# Nanobody mutations at the surface of a bacterial β-propeller

A glutamate on a surface loop marked the binding site on the target, a bacterial WD40-like beta propeller repeat, placing a negative charge beside a largely nonpolar patch. All structures and binding effects described here were computed and, however plausible, remain unmeasured predictions.

Target sequence: MSAAVNQGKYIAHPFVAPDESYLMWDAEKDGESTPDIYISFRQQDGSWGEAINMGDTINTPLYEQRPKVTPDGKYLFFWKGDVKTRDDGSRYVVGSPYWVDAKIIETLRPKE

Starting nanobody: QVKLQESGGGLVQPGESLTLSCAVSVRGLEIYRMGWYRQAPGKQREMVASINILGRENYLDSVKGRFTVSRDNTKNTVKLQMNSLKPEDTAIYYCNAEVFSISGIESYWGQGTQVTVSS

A model of the two together, with the target as the first chain:
């Protein structure tokens, strides 16, 4: 059993842009992958666009969770966790904070 | 599964108040926005009030100053305080929740509760 599935409580850890122009969250598609970070942009009619996987710069086979952008808008922080296995076969997650330039968000914004 | 249960509707006289309440049952999912829509016979459904996860509120112009929306994130409950009710507020009121899911934002609706303001 994966730690993300067993915990349930953190299926999505939303971050809402202060101007509400985008949302980020973590999710585990099809229930058998590790959590990845997704983004959705507000469309012209005020609705939210399709979820976009934030790509390989951020998302890897490890756990990627809890996206946040710093108040100055410069950095996108997230938690990245590696699954470890104990001698008895049980699993646990070891993680730490990571960050990238928040400009990656604008590279994902759908054109008009 | 996400379930929404409204309560608090009824029949009142003009100028009276009602409080609508909606309990939103989510299984560990975060709720982006909760709110209230209404639909009168022969009219299109319209947004009345909403409050999102940041605490930002939005109101239909005709209810500003009379209606107040609030949410309790511990209980996942949204309430609509309706003061100074008018006959034109008569409608079925629907609770709505926009929930973070694997696929993004998904919208869920309650069955509705009738509010009738006598003329």
């Amino acid at each position: 059993m994966s730690a993300a599935v067993n915990q349930g409580k953190y299926i999505a850890h939303p971050f809402v842009a202060p101007d509400e122009s985008y949302l980020m969250w973590d999710a585990e598609k099809d229930g058998e992958s590790t959590p990845d970070i997704y983004i959705s942009f507000r469309q012209q009619d005020g609705s939210w666009g399709e979820a976009i996987n934030m790509g390989d710069t951020i998302n890897t086979p490890l756990y990627e969770q809890r996206p946040k952008v710093t108040p100055d808008g410069k950095y996108l922080f997230f938690w990245k966790g590696d699954v470890k296995t104990r001698d008895d076969g049980s699993r646990y997650v070891v993680g730490s904070p990571y960050w990238v330039d928040a400009k990656i968000i604008e590279t994902l914004r759908p054109k008009e | 599964q996400v379930k929404l249960q409204e309560s608090g509707g009824g029949l009142v006289q003009p100028g009276e108040s009602l409080t609508l309440s909606c309990a939103v049952s989510v299984r560990g999912l975060e709720i982006y926005r909760m709110g209230w829509y209404r639909q009168a016979p022969g009219k299109q459904r319209e947004m009345v009030a909403s409050i999102n996860i940041l605490g930002r509120e939005n109101y239909l112009d005709s209810v500003k100053g009379r209606f107040t929306v609030s949410r309790d994130n511990t209980k996942n409950t949204v309430k609509l305080q309706m003061n100074s009710l008018k006959p034109e507020d008569t409608a079925i009121y629907y609770c709505n929740a926009e929930v973070f899911s694997i696929s993004g934002i998904e919208s869920y609706w309650g069955q509705g509760t009738q509010v009738t303001v006598s003329s």

Residues are numbered sequentially along each chain, without an antibody numbering scheme. Each candidate carried mutations in the binder and was compared with the working design, the best found up to that point.

## CDR3 and CDR1 on the nonpolar patch

The first candidate changed Phe100 to Ile in CDR3, and its predicted hold on the target was about the same. Both side chains rested against target Pro14, Leu23 and Trp25, suggesting that this position needed nonpolar bulk but no aromatic ring. Phe100 stayed.

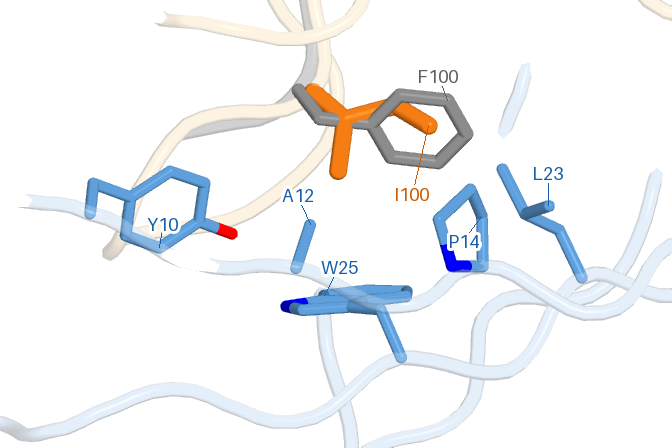
Phe100 to Ile beside target Pro14, Leu23 and Trp25, with the old side chain gray, the new one orange and target residues blue. Here and below, any dashes link polar atoms that lie close in one sampled model; some don't hold up in repeat predictions, and the text doesn't count them.

With Ser101 to Gln in CDR3, the binder was expected to bind about as avidly as the working design. Serine grazed target Trp25, and the longer glutamine added only a glancing contact with Ile11. It was not adopted.

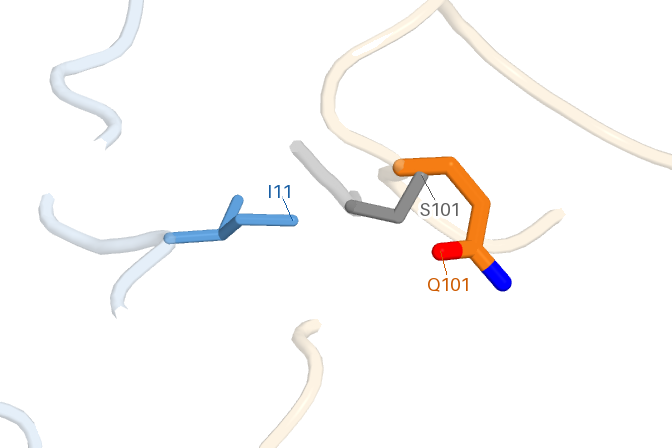
Ser101 to Gln near target Ile11.

Glu30 to Ile, in CDR1, was examined next, and it enhanced predicted binding. Glutamate had lain against target Pro14, whereas isoleucine also covered Ile11 and Ala12 in a shifted pose. A branched hydrocarbon presumably suited this nonpolar stretch better than a carboxylate. This became the working design.

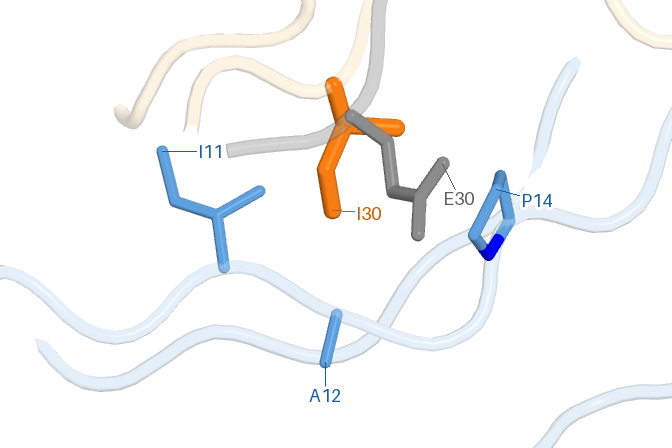
Glu30 to Ile beside target Ile11, Ala12 and Pro14.

With Ile105 to Leu in CDR3, the candidate likely ranked below the working design as a binder and was dropped. Both isomers met target Leu23 and Trp48, so the contacts did not explain the difference.

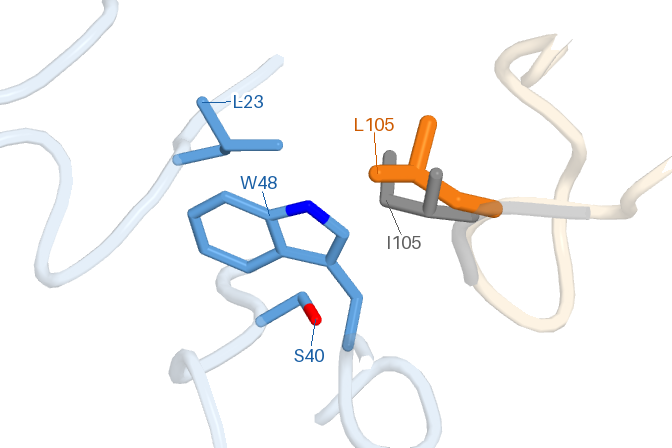
Ile105 to Leu beside target Leu23 and Trp48.

Ile30 to Val loosened the modelled hold. The pose moved, and the shorter side chain kept target Pro14 but lost Ile11 and Ala12, apparently lacking the reach in this setting. Ile30 remained.

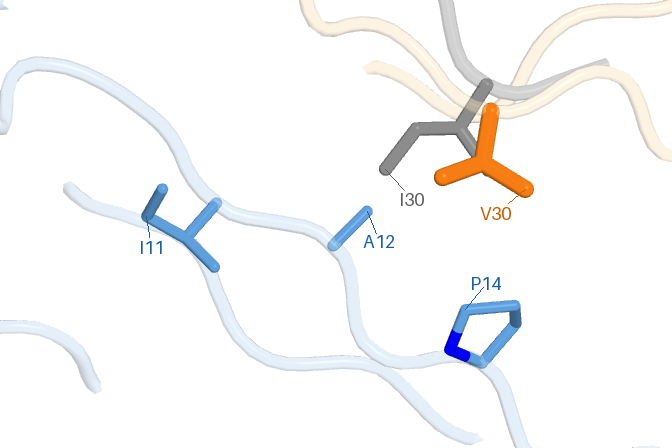
Ile30 to Val beside target Ile11, Ala12 and Pro14.

## Around target Glu20 and along the adjoining strands

The binder with Asn52 to Leu in CDR2 was expected to bind far less avidly and was discarded. Asparagine had hydrogen-bonded to target Glu20, while the variant could not be placed reliably. Leucine may have crowded the carboxylate without offering a polar partner.

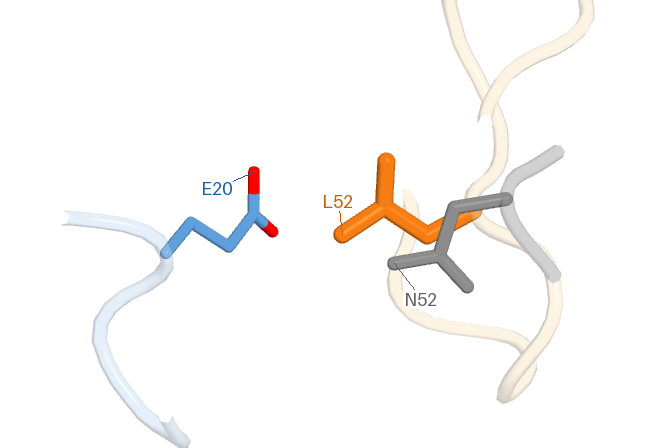
Asn52 to Leu near target Glu20.

Together, Glu98 to Asp, Phe100 to Trp and Ile102 to Val in CDR3 greatly diminished predicted binding and were rejected. Binder Glu98 had hydrogen-bonded to target Trp48, binder Phe100 had covered the nonpolar patch, and binder Ile102 had met target Lys9 and Ile11. No dependable pose emerged, and no single mutation could be blamed.

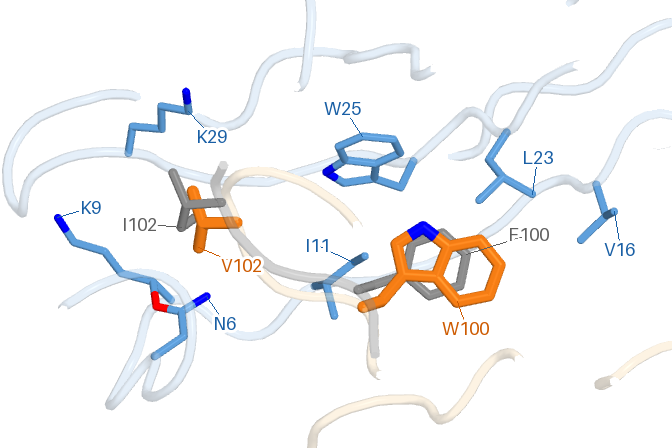
Ile102 to Val and Phe100 to Trp among target Lys9, Ile11, Leu23 and Trp25.

Ser101 to Ala likely left the binder level with the working design, which was retained. Both residues only brushed target Ile11 and Trp25, so the hydroxyl seemed to contribute little.

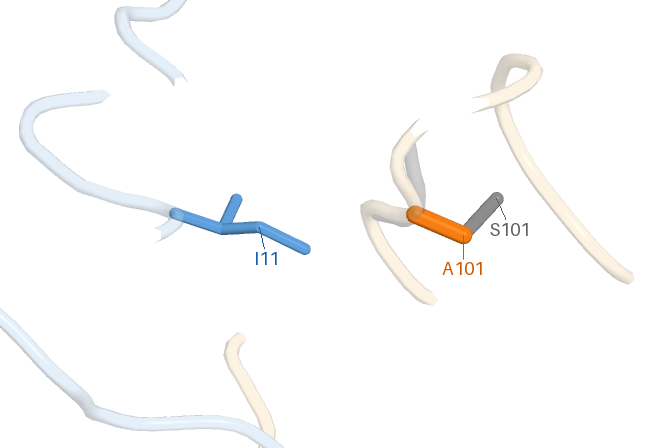
Ser101 to Ala near target Ile11.

With Tyr32 to Arg in CDR1, the predicted hold was far looser and the pose uncertain. Tyrosine had lain against target Val16, Leu23 and Trp48 while hydrogen-bonding to Glu20. Arginine could in principle pair with the glutamate, but probably could not replace the ring's packing. Tyr32 stayed.

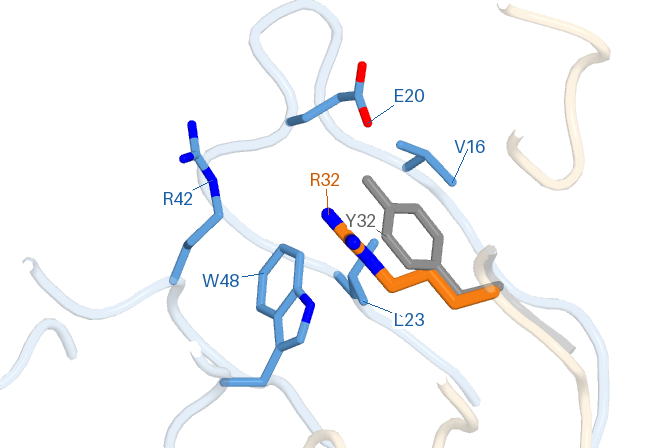
Tyr32 to Arg, laid onto the earlier design's pose, among target Val16, Glu20, Leu23 and Trp48.

A candidate combining Leu54 to Tyr in CDR2 with Ser101 to Trp and Ile102 to Met was expected to bind far less avidly and was set aside. The original residues had respectively met target Val16, skimmed Ile11 and Trp25, and rested on Lys9 and Ile11. Added bulk might explain the lack of a credible pose, but the mutations were not separated.

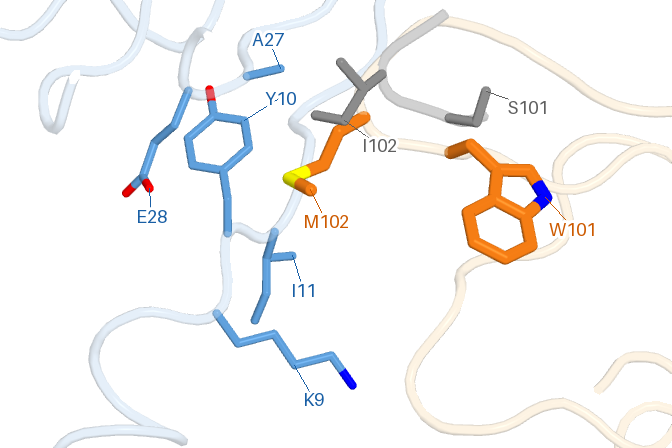
Ile102 to Met and Ser101 to Trp near target Lys9, Tyr10 and Ile11.

## The target surface from Lys9 to Pro14

Ile30 to Trp sharply diminished predicted binding and was not kept. The indole retained only target Pro14, giving up Ile11 and Ala12. As the pose shifted, binder Leu54 reached target Glu20, but binder Phe100 left target Trp25. The ring appeared too large to settle here.

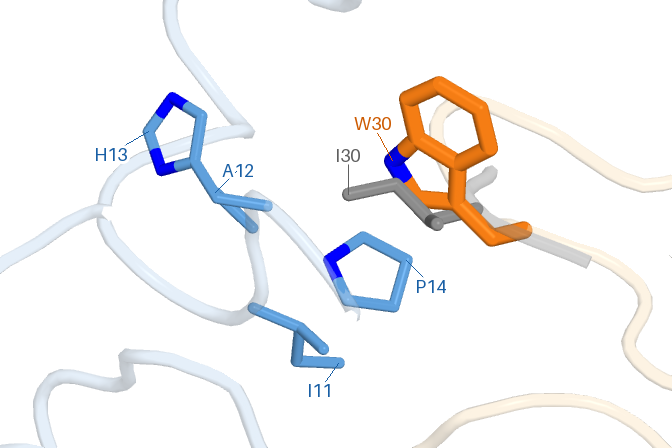
Ile30 to Trp beside target Ile11, Ala12 and Pro14.

With Leu29 to Ser in CDR1, Ser101 to Gln and Ile102 to Leu, the candidate likely ranked higher as a binder and became the working design. Ser29 rested on target Ile11, whereas Leu29 had made no lasting contact. Gln101 hydrogen-bonded to target Lys9, and Leu102 added target Lys29 to its contacts with Lys9 and Ile11.

Elsewhere, binder Gly28 formed a backbone-to-backbone hydrogen bond with target Ile11, binder Phe100 reached that same residue, and binder Arg56 settled against target Glu20. Gln101 alone had been neutral earlier, and the gain could be assigned only to the combination.

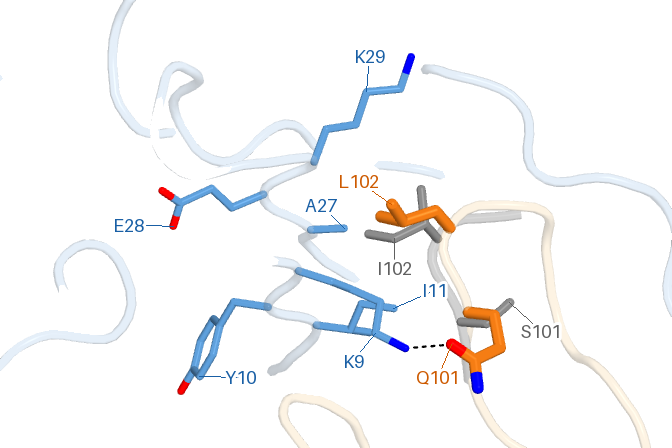
Ile102 to Leu and Ser101 to Gln near target Lys9, Ile11 and Lys29.

Ile53 to Lys in CDR2, with Leu102 to Val and Ile105 to Ala, made the modelled hold much looser and left the pose unresolved. Ile53 had only skimmed target Pro14 and Val16, while Ile105 had covered target Leu23, Trp25 and Trp48. Shortening both CDR3 side chains plausibly removed packing, although the new charge could also have contributed. None was retained.

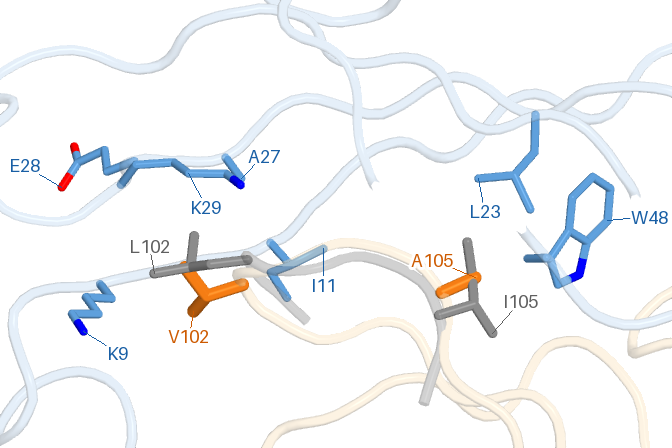
Leu102 to Val and Ile105 to Ala among target Lys9, Ile11, Leu23 and Trp48.

The binder with Ile30 to Thr, Arg56 to Lys in CDR2 and Phe100 to Trp was expected to bind far less avidly and was discarded. Ile30 had met target Ala12 and Pro14, Arg56 had formed a salt bridge with target Glu20, and Phe100 had spanned target Ile11, Pro14, Leu23 and Trp25. Without a trustworthy pose, the effects of polarity, charge geometry and bulk could not be distinguished.

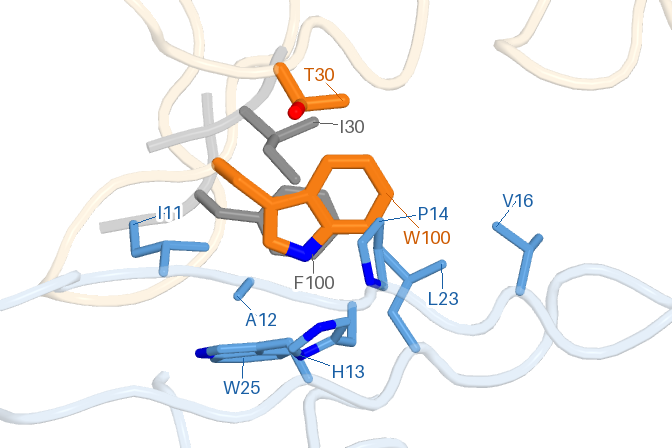
Phe100 to Trp and Ile30 to Thr among target Ala12, Pro14, Leu23 and Trp25.

Gly28 to Phe, in CDR1, left predicted binding essentially unaffected and was not adopted. Phenylalanine found no stable partner, and the backbone bond to target Ile11 disappeared. Binder Ser29 also left target Ile11, and binder Ile30 moved onto it from Ala12 and Pro14. New hydrogen bonds, from binder Arg27 to the target Ile11 backbone and from binder Tyr32 to target Arg42, may have compensated.

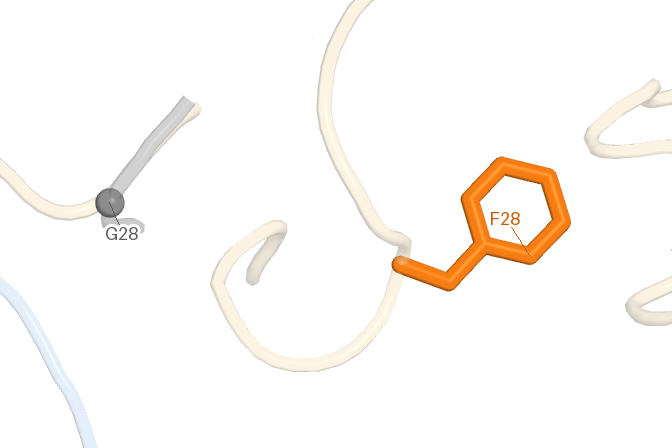
Gly28 to Phe, with the old binder laid onto the new pose and no target residue close enough to be drawn.

## Target Val16, Leu23 and the tryptophans

With Tyr32 to Lys, Leu102 to Pro and Ile105 to Leu, the candidate likely ranked far lower as a binder and was rejected. It could not be positioned with confidence. Lysine removed the ring that had joined the target's nonpolar patch to Glu20, recalling the arginine result, but proline might also have distorted CDR3 near target Lys9 and Ile11.

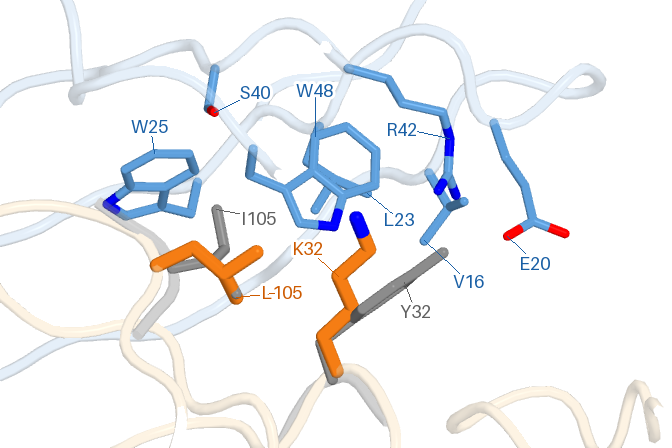
Tyr32 to Lys and Ile105 to Leu, laid onto the earlier design's pose, among target Val16, Glu20, Leu23 and Trp48.

Leu54 to Val gave a firmer predicted hold and entered the working design. Both residues rested on target Val16, so the contacts offered no explanation, although the compact valine may have fitted more easily.

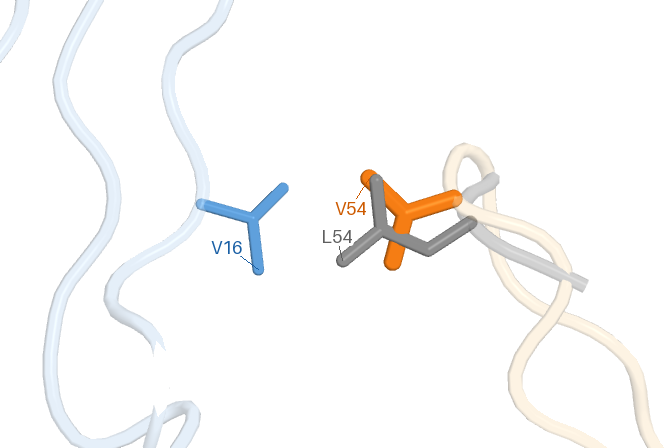
Leu54 to Val beside target Val16.

The binder with Ile30 to Val, Phe100 to Ile and Ile105 to Leu was expected to bind more avidly, and all were carried forward. Val30 kept target Ala12 and Pro14. Ile100 released target Pro14 but held Ile11, Leu23 and Trp25, while Leu105 preserved the contacts with target Leu23, Trp25 and Trp48.

Around target Glu20, binder Tyr32 gained packing and binder Arg33 a salt bridge, while binder Asn52 lost its hydrogen bond and binder Arg56 its packing. Singly, in earlier backgrounds, these mutations had been neutral or unfavorable in the predictions, so their value apparently depended on their neighbors.

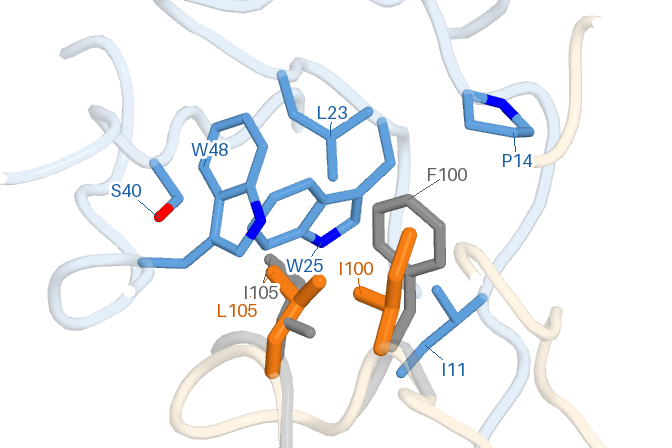
Phe100 to Ile and Ile105 to Leu among target Ile11, Leu23, Trp25 and Trp48.

## What the target wants from a binder

That candidate was the best overall, with a confidently modelled interface and far better predicted binding than the starting nanobody.

Final sequence: QVKLQESGGGLVQPGESLTLSCAVSVRGSVIYRMGWYRQAPGKQREMVASINIVGRENYLDSVKGRFTVSRDNTKNTVKLQMNSLKPEDTAIYYCNAEVIQLSGLESYWGQGTQVTVSS

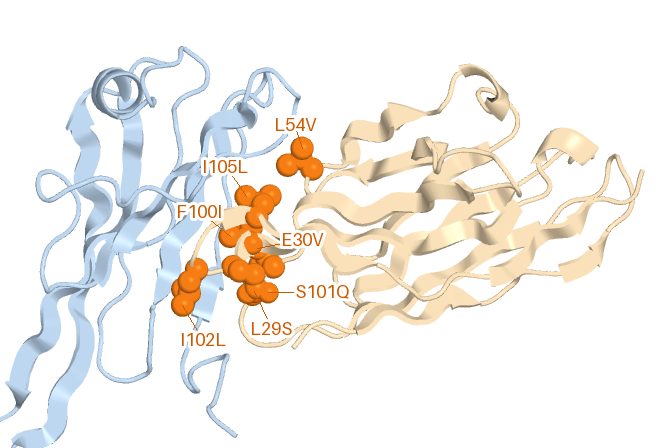
The final complex, with the target pale blue, the binder pale orange and side chains differing from the start as orange spheres.

The predictions favored medium-sized aliphatic side chains on the nonpolar surface: binder Val30 on target Ala12 and Pro14, binder Val54 on target Val16, and binder Ile100 and Leu105 over target Leu23 and its neighboring tryptophans. They also favored tyrosine at binder position 32, which combined nonpolar packing with a hydrogen bond to target Glu20, supported by salt bridges from binder Arg33 and Arg56.

At the edge, the favored arrangement placed binder Ser29 and Leu102 against target Ile11 and the amide of binder Gln101 beside target Lys9. Backbone hydrogen bonds joined binder Gly28 to target Ile11 and binder Ser103 to target Ala51, though Gly28 appeared replaceable.

The predictions disfavored glutamate or tryptophan at binder position 30, leucine at 52 and a basic residue in place of Tyr32. Tryptophan at 100 or 101 and shortened side chains at 102 or 105 were also suspect, but only from combined mutations. Among similar aliphatic residues, the predicted preference depended on the surrounding sequence.